Mutating a nanobody against an archaeal PIN domain protein

The target was a PIN domain-containing protein from Euryarchaeota: MIVLDASVIIDSLLPKMRDRYKKSSELLETVSKRGIAIHAPMILKIELASVLSRKKGANIVRRFVDELISEIELISEENLVVAAYNLAFEVKGRAVDLYYITATKLTGSILITNDKIMAKNANKCGVEAYYLIEEFDDVLKRIKEISELS

The starting binder was a nanobody of 124 residues, numbered here sequentially along the chain: QVQLQQSGGGLVQAGGSLRLSCAASGRNFRKLDMGWFRQAPGKEREFVGGIIARLELETYADSVRGRFTISRDDAKATVYLQMNSLKPEDTAVYYCATEDKRGPFVTLPYLDIWGQGTQVTVSS

The two are predicted to dock like this:
Amino acid sequence: MIVLDASVIIDSLLPKMRDRYKKSSELLETVSKRGIAIHAPMILKIELASVLSRKKGANIVRRFVDELISEIELISEENLVVAAYNLAFEVKGRAVDLYYITATKLTGSILITNDKIMAKNANKCGVEAYYLIEEFDDVLKRIKEISELS
Amino acid sequence: QVQLQQSGGGLVQAGGSLRLSCAASGRNFRKLDMGWFRQAPGKEREFVGGIIARLELETYADSVRGRFTISRDDAKATVYLQMNSLKPEDTAVYYCATEDKRGPFVTLPYLDIWGQGTQVTVSS
């Protein structure tokens, strides 16, 4: 199982990001083709809606986000908030980082992100996490290993 | 399965314009993500731009932003690439592409159904 953050999804929509776009698109294609389960904290829905509503009207964005997250197993705040709060005293990370790290721990997943700081903070907590942009080949290898064990 | 038929290429002077067409056969044209790609001799194929159907959003590679426009005509099941302010470096074989069905993610660089290609040559 994997946890993806909003940065990977958003970069997969933006051709102007070049290398980030290519790597994010290939990751999502690979995950989809291999049928790998995706988990995320509920805040992912808010992050996607916030970014996309700056470009498109609410009805289009609502439908797109709802369709996108229908294939993602979102973890409710009530299952995350206490553990994320306690984690804040162990890791000097941003609040959003703590939700993603906690979701990854809870599900026994790996974390894949285009946010270098999030990946670094997750690894400090003993979470297997990758900064996709610099660790692309390792990520793809790990994804193939995960799909073969399932 | 969807099939794509391309038309509209040719020779044009730098600064000129061309419009490429890509007609899709099959059902559900309105729901298809569509992409345009190009390949110059000796180079790898590159993404030019596309339509994310679910967002009603056209996206473009940096090299063509502001010069190229993608549009579609649902009644004709056709996607267009309007190319303005053409440069010699735009010379390539241009391909349209789509997907038959996919999961929730948008992966325009990895579309799997391709048109036959059309040559665009821009002379100085």
């Amino acid at each position: 199982m994997i946890v993806l953050d909003a940065s990977v999804i958003i970069d997969s929509l933006l051709p102007k990001m070049r290398d980030r776009y290519k790597k994010s698109s290939e990751l999502l294609e690979t995950v989809s083709k291999r049928g790998i389960a995706i988990h995320a904290p509920m805040i992912l829905k808010i992050e996607l809606a916030s970014v996309l509503s700056r470009k498109k009207g609410a009805n289009i964005v609502r439908r797109f986000v709802d369709e996108l997250i229908s294939e993602i197993e979102l973890i409710s705040e009530e299952n995350l908030v206490v553990a994320a709060y306690n984690l804040a005293f162990e890791v000097k990370g941003r609040a959003v980082d703590l939700y993603y790290i906690t979701a990854t721990k809870l599900t026994g997943s790996i974390l894949i992100t285009n946010d270098k700081i999030m990946a670094k903070n997750a690894n400090k907590c003993g979470v297997e996490a990758y900064y996709l942009i610099e660790e692309f080949d390792d990520v793809l290898k790990r994804i193939k290993e995960i799909s073969e064990l399932s | 399965q969807v099939q794509l038929q391309q038309s509209g290429g040719g020779l044009v002077q730098a600064g000129g314009s061309l419009r490429l067409s890509c007609a899709a056969s099959g059902r559900n044209f309105r729901k298809l993500d569509m992409g345009w790609f190009r390949q110059a001799p000796g180079k790898e194929r590159e993404f030019v731009g596309g339509i994310i159907a679910r967002l009603e959003l056209e996206t473009y590679a940096d090299s063509v932003r502001g010069r190229f426009t993608i549009s579609r005509d649902d009644a004709k099941a056709t996607v267009y690439l309007q190319m303005n302010s053409l440069k010699p470096e735009d010379t390539a074989v241009y391909y349209c592409a789509t997907e038959d069905k996919r999961g929730p993610f948008v992966t325009l660089p990895y579309l799997d159904i391709w048109g036959q290609g059309t040559q665009v040559t821009v002379s100085s």

The site was largely helical. The nanobody's CDR3 loop lay against target Tyr21, Ser25, Glu26 and Glu29 and reached a hydrophobic patch around Leu28, Ile38 and Leu68. CDR2 met target Lys56, Ile60 and Phe64, while the framework touched the region around Pro15. All structures and binding effects described here were computed, and experiments would be needed to confirm them.

The first mutant, Arg54Thr with Arg102Gln, ranked far lower than the starting design. Binder Arg54 in CDR2 had packed on target Phe64, and Arg102 in CDR3 had formed a salt bridge with target Glu29, though it also sat near the like charge of Lys33. The mutant could not be placed reliably. Threonine's shorter reach or glutamine's lack of charge could have been responsible.

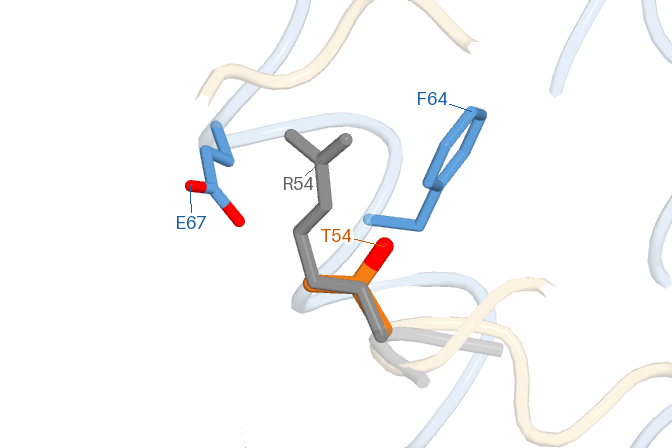
Arg54Thr beside target Phe64 and Glu67, with the old side chain in gray, the new one in orange and target residues in blue. Throughout, dashed lines are the polar contacts of just the one model drawn; the text goes by what most predictions agree on, which may be fewer bonds.

Ile52Val with Glu56Pro, both in CDR2, was computed to be strongly unfavorable. Binder Ile52 had only grazed target Leu13, while Glu56 had packed on target Ile60 and made a backbone hydrogen bond to Lys56. No dependable pose emerged. Proline restricts the backbone and has no amide hydrogen, so it may have disturbed this stretch of loop.

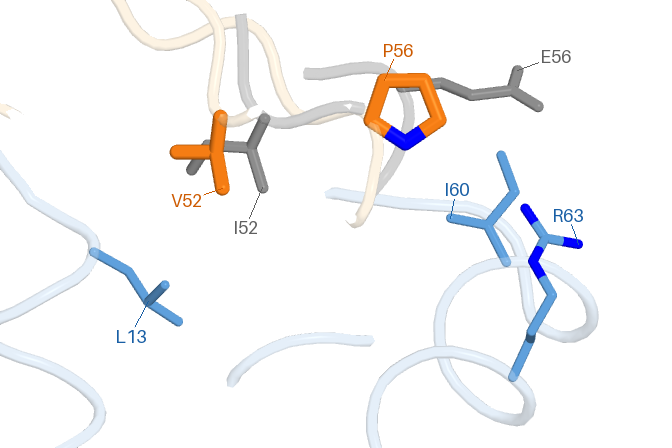
Glu56Pro and Ile52Val with target Leu13, Ile60 and Arg63.

Combining Arg54Asn with Leu108Asp gave a mutant that ranked far below the start. Asparagine offered less surface than the arginine that had lain on target Phe64, and aspartate put a charge in CDR3 where leucine had brushed target Tyr21. With the binding geometry uncertain, neither explanation could be singled out.

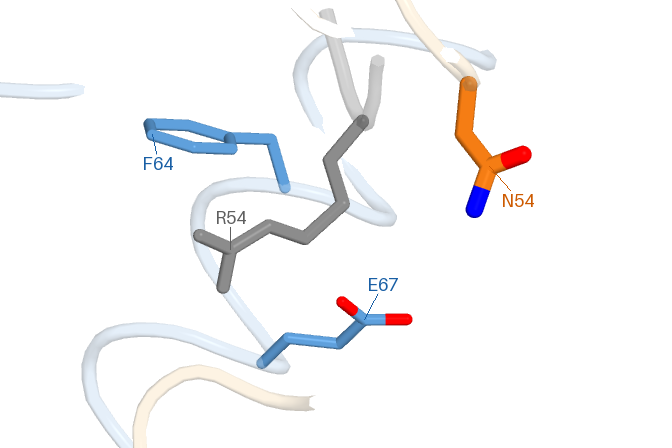
Arg54Asn near target Phe64 and Glu67, with the mutant laid onto the earlier design's pose.

Thr59Trp and Tyr110Trp together were computed to be highly unfavorable. Binder Thr59 in CDR2 had rested on target Pro15. Tyr110 in CDR3 had covered target Ser25, Glu26 and Glu29, with a hydrogen bond to Glu26. The model found no convincing placement, perhaps because a bulky indole ring was hard to accommodate at one or both positions.

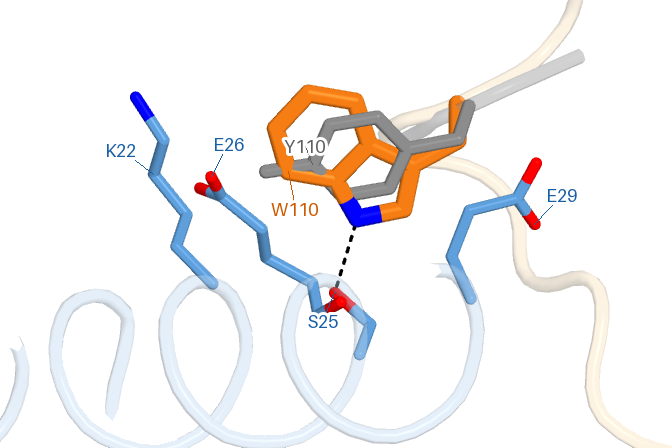
Tyr110Trp with target Lys22, Ser25, Glu26 and Glu29.

The CDR3 pair Leu108Gly and Pro109Leu ranked much lower than the start. Binder Pro109 had packed on target Tyr21 and Ser25, whereas the leucine met Pro15 and Tyr21 and made a backbone hydrogen bond to Tyr21. Gly108 just touched target Ser12, where its predecessor had skimmed Tyr21. Binder Ile52, Pro104 and Phe105 gained packing, but Thr59 left target Pro15, Val106 left Leu13, and Asp62 lost its salt bridge to Arg18. Such widespread changes suggested that the binder had shifted on the site.

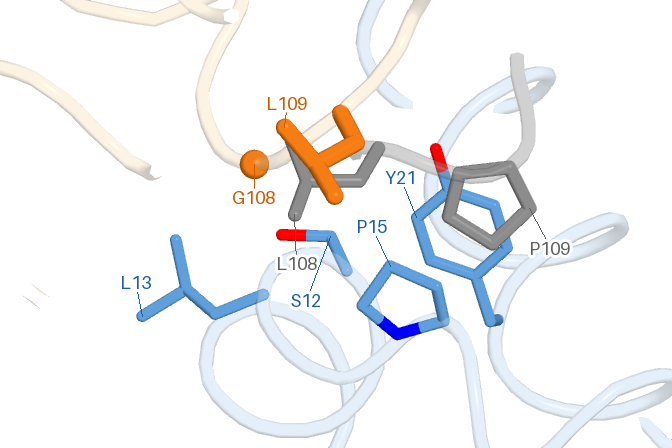
Pro109Leu and Leu108Gly near target Ser12, Leu13, Pro15 and Tyr21, with the old binder laid onto the new pose.

For Val106Asn with Leu108Ala, the computed effect was large and unfavorable. Binder Val106 had packed on target Leu13 and Phe64, nonpolar neighbors that would seem poor company for asparagine's amide. Alanine also removed most of the leucine that had bordered target Tyr21. The resulting pose was too uncertain to interpret.

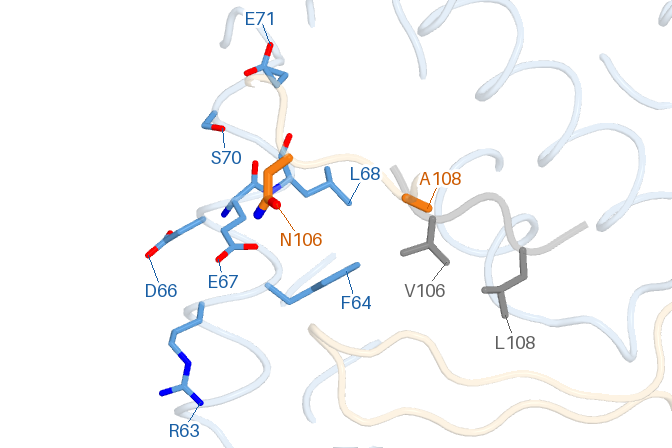
Val106Asn and Leu108Ala, laid onto the earlier design's pose, with target residues including Phe64, Glu67, Leu68 and Glu71.

Met34Phe with Pro109Leu ranked higher than the start and became the best design so far. Binder Leu109 kept proline's contacts with target Tyr21 and Ser25 and added Lys22, whose hydrocarbon stem could suit a leucine. Residue 34, in CDR1, had no lasting target contact before or after, so any effect there was presumably indirect. Binder Phe105 lost its packing on target Ile72. Pro109Leu had fared very differently alongside Leu108Gly, so the accompanying mutation mattered, and the gain could not be assigned to leucine alone.

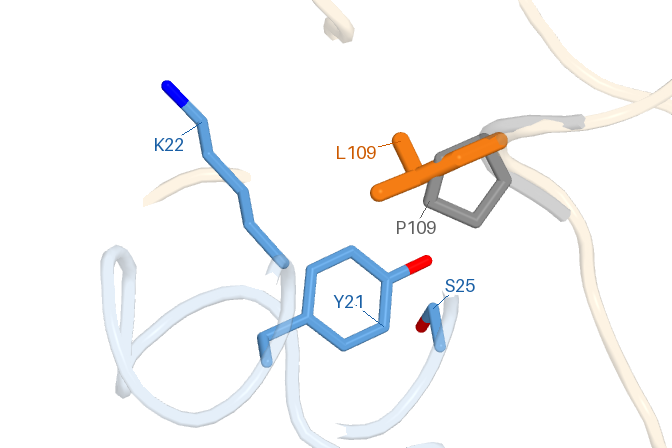
Pro109Leu with target Tyr21, Lys22 and Ser25.

Adding Gly103Arg and Tyr110Phe was computed to be favorable, and this mutant became the best design so far, the basis for the following ones. Binder Gly103 had made no steady contact, but arginine formed a salt bridge with target Glu29. Phe110 covered target Ser25, Glu26 and Glu29 just as tyrosine had. The tyrosine's hydrogen bond to Glu26 was already absent in the preceding design, so its hydroxyl may have been dispensable. Binder Ile52 gained packing on target Leu13, Thr107 on Ser25, and Phe105 on Glu71 while leaving Ile9. The new charge pair was a plausible contributor, though it was not tested alone.

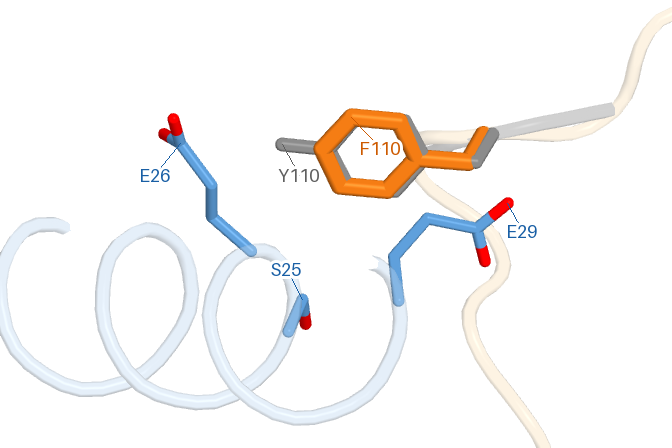
Tyr110Phe with target Ser25, Glu26 and Glu29.

Glu56Lys with Pro104Gly ranked far lower than the best design so far. The binder's new lysine preserved the packing on target Ile60 and the backbone hydrogen bond to the target's own Lys56, but brought like charges close. In CDR3, Pro104 had packed on target Glu71, whereas glycine only brushed Leu68 and Glu71. Binder Phe105 regained target Ile9 and Ile72, and Ile52 lost Leu13. Charge repulsion or a floppier loop might have explained the drop.

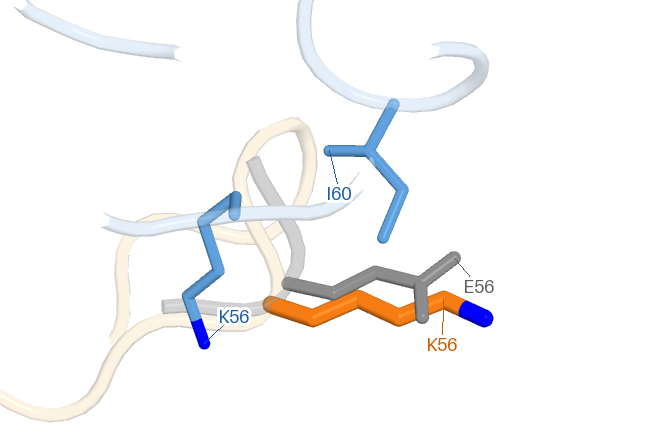
Binder Glu56Lys with target Lys56 and Ile60.

Leu109Glu paired with Phe110Ala proved strongly unfavorable in the calculations. Binder Glu109 still packed on target Tyr21, Lys22 and Ser25, but Ala110 reached only Glu29, giving up Ser25 and Glu26. Binder Phe105 exchanged target Glu71 for Ile72, and Asp62 touched Lys16. Removing the ring uncovered part of the helix, and glutamate may also have been unwelcome near this acidic surface.

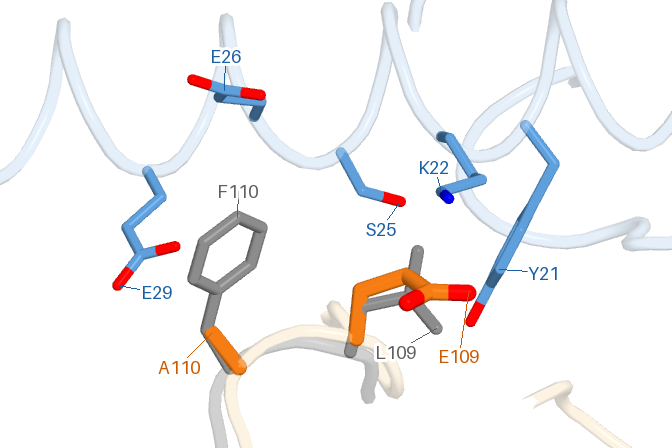
Leu109Glu and Phe110Ala with target Tyr21, Lys22, Ser25, Glu26 and Glu29.

The mutant carrying Leu57Pro and Leu108Ser ranked well below the best design so far. Binder Leu57 in CDR2 had packed on target Lys56, and Leu108 had lightly touched Tyr21. The prediction did not settle on a trustworthy complex. Proline may have bent CDR2, or Leu108 may have supported the shape of CDR3 in a way that a small polar residue could not.

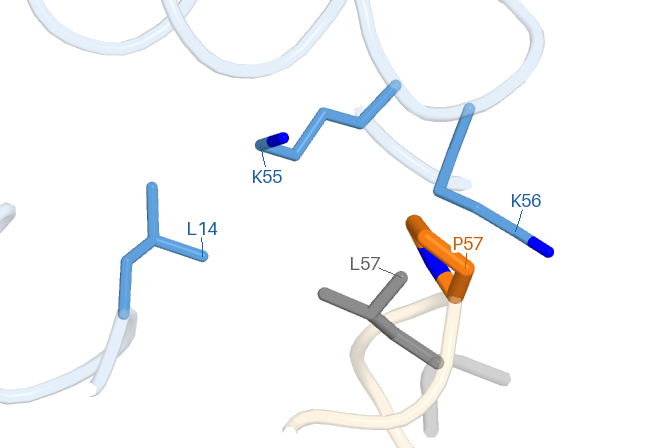
Leu57Pro near target Leu14, Lys55 and Lys56, with the mutant laid onto the earlier design's pose.

With Ile52Val and Leu109Gly, the design ranked much lower. Binder Val52 no longer reached target Leu13. Gly109 made a backbone hydrogen bond to target Tyr21 but lost leucine's packing on Tyr21, Lys22 and Ser25. Binder Phe47 also came off Tyr21, Phe105 came off Glu71, and Thr107 lost its hydrogen bond to Glu29. Trimming these side chains appeared to loosen the interface well beyond the mutated positions.

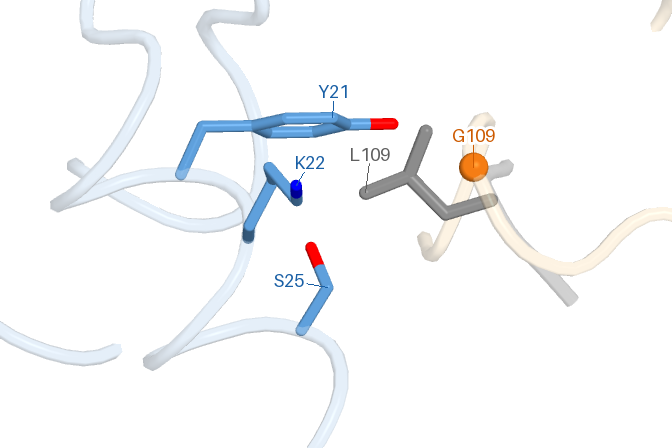
Leu109Gly with target Tyr21, Lys22 and Ser25.

Leu55Val with Arg102Asp was computed to be very unfavorable. Binder Leu55 in CDR2 had packed on target Phe64, and in the best design so far Arg102 paired with target Glu67. Valine shortened the first side chain, and aspartate reversed the charge of the second, probably inviting repulsion. There was no reliable pose in which to check either idea.

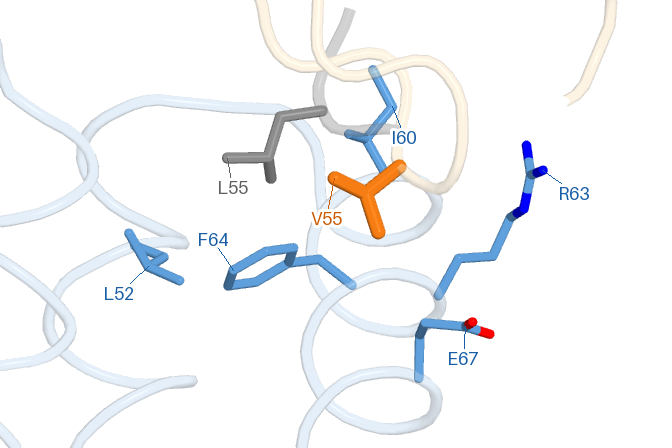
Leu55Val with target Leu52, Ile60, Arg63, Phe64 and Glu67.

Glu56Gly and Phe110Glu produced a mutant that ranked far lower. Glycine removed the binder side chain that had packed on target Ile60, although its backbone could in principle still bond to Lys56. Glutamate replaced the ring lying over target Ser25, Glu26 and Glu29, likely a poor electrostatic match. How this mutant would sit remained unresolved.

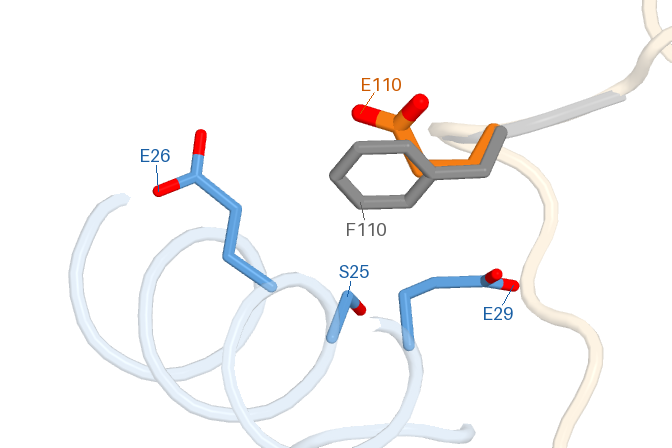
Phe110Glu with target Ser25, Glu26 and Glu29.

The computed effect of Arg54His with Leu55Val was sharply unfavorable. Both original binder residues had packed on target Phe64, and the mutant yielded no credible pose. Histidine, like threonine and asparagine before it, was shorter than arginine, and valine was shorter than leucine, so reach toward Phe64 may have mattered.

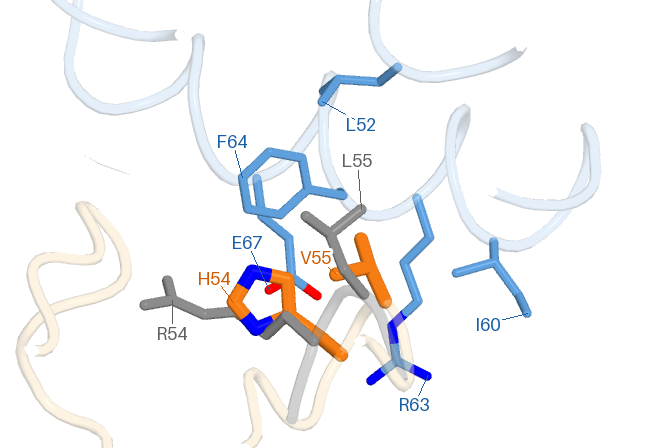
Arg54His and Leu55Val with target Leu52, Ile60, Arg63, Phe64 and Glu67.

Leu108Ile with Phe110Arg also ranked far below the best design so far, and its placement was uncertain. Isoleucine kept the hydrophobic character of the binder residue beside target Tyr21, and arginine might have paired with target Glu26 or Glu29, so the earlier contacts offered no clear explanation. Branching near the backbone at 108 or the loss of the flat ring at 110 were both possibilities.

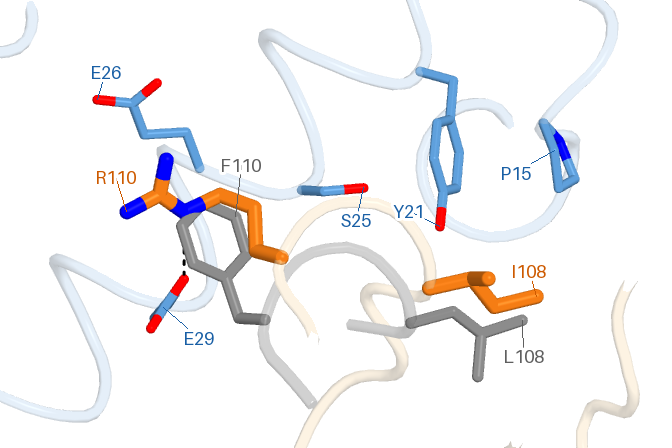
Phe110Arg and Leu108Ile with target Pro15, Tyr21, Ser25, Glu26 and Glu29.

Val106Ile with Phe110Ala was computed to be unfavorable by a wide margin. Binder Ile106 retained valine's packing on target Leu13 and Phe64. Ala110 again kept Glu29 while losing Ser25 and Glu26, and binder Phe105 again left target Glu71. This repeated pattern pointed toward the missing ring, although a cost from the larger isoleucine could not be excluded.

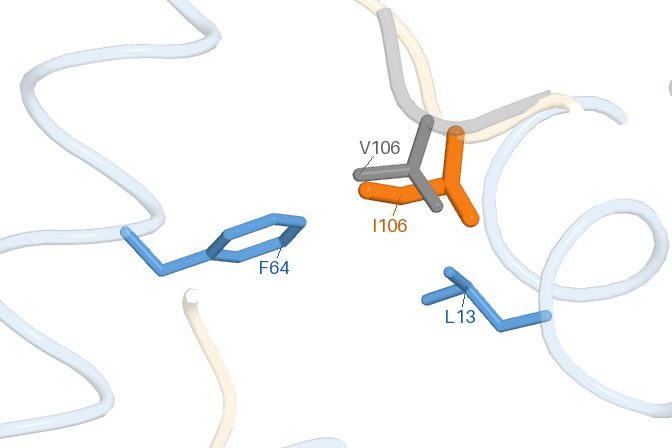
Val106Ile with target Leu13 and Phe64.

The best design overall carried Met34Phe, Gly103Arg, Pro109Leu and Tyr110Phe. It ranked far higher than the start, with a confidently predicted interface, and its sequence was: QVQLQQSGGGLVQAGGSLRLSCAASGRNFRKLDFGWFRQAPGKEREFVGGIIARLELETYADSVRGRFTISRDDAKATVYLQMNSLKPEDTAVYYCATEDKRRPFVTLLFLDIWGQGTQVTVSS

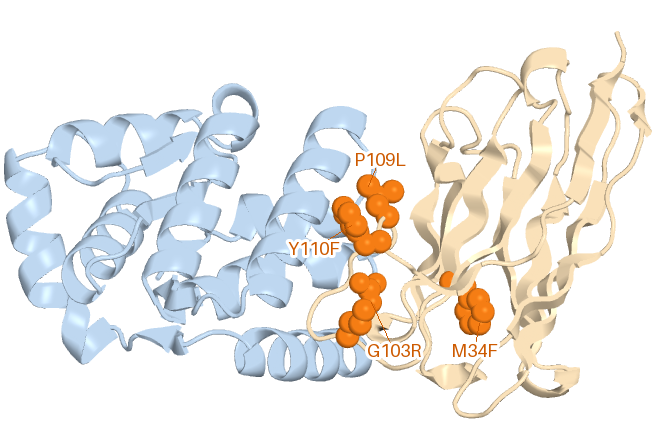
The whole final complex, with the target in pale blue, the binder in pale orange and the side chains that differ from the start as orange spheres.

Taken together, the predictions favored a CDR3 that combined nonpolar packing with positive charge. Binder Phe105 lay on target Leu28, Ile38 and Leu68, and Val106 on Leu13 and Phe64, with Pro104 against Glu71. Leu109, accompanied by Phe34, covered target Tyr21, Lys22 and Ser25, and a single aromatic ring at 110 covered Ser25, Glu26 and Glu29. Arginines at 102 and 103 paired with target Glu67 and Glu29, and Thr107 added a hydrogen bond to Glu29.

The predictions also favored keeping CDR2 intact, with Ile52 on target Leu13, long side chains at 54 and 55 on Phe64, and Glu56 and Leu57 by target Lys56. Binder Thr59 and framework Phe47 supported the Pro15 edge, and Leu108 seemed worth keeping despite its slight contact. The changes to avoid were shortening these packing side chains, putting proline at 56 or 57, adding tryptophan at 59 or 110, and placing acidic residues near the target's glutamates. Because every mutation came with a partner, these preferences remained inferences from pairs.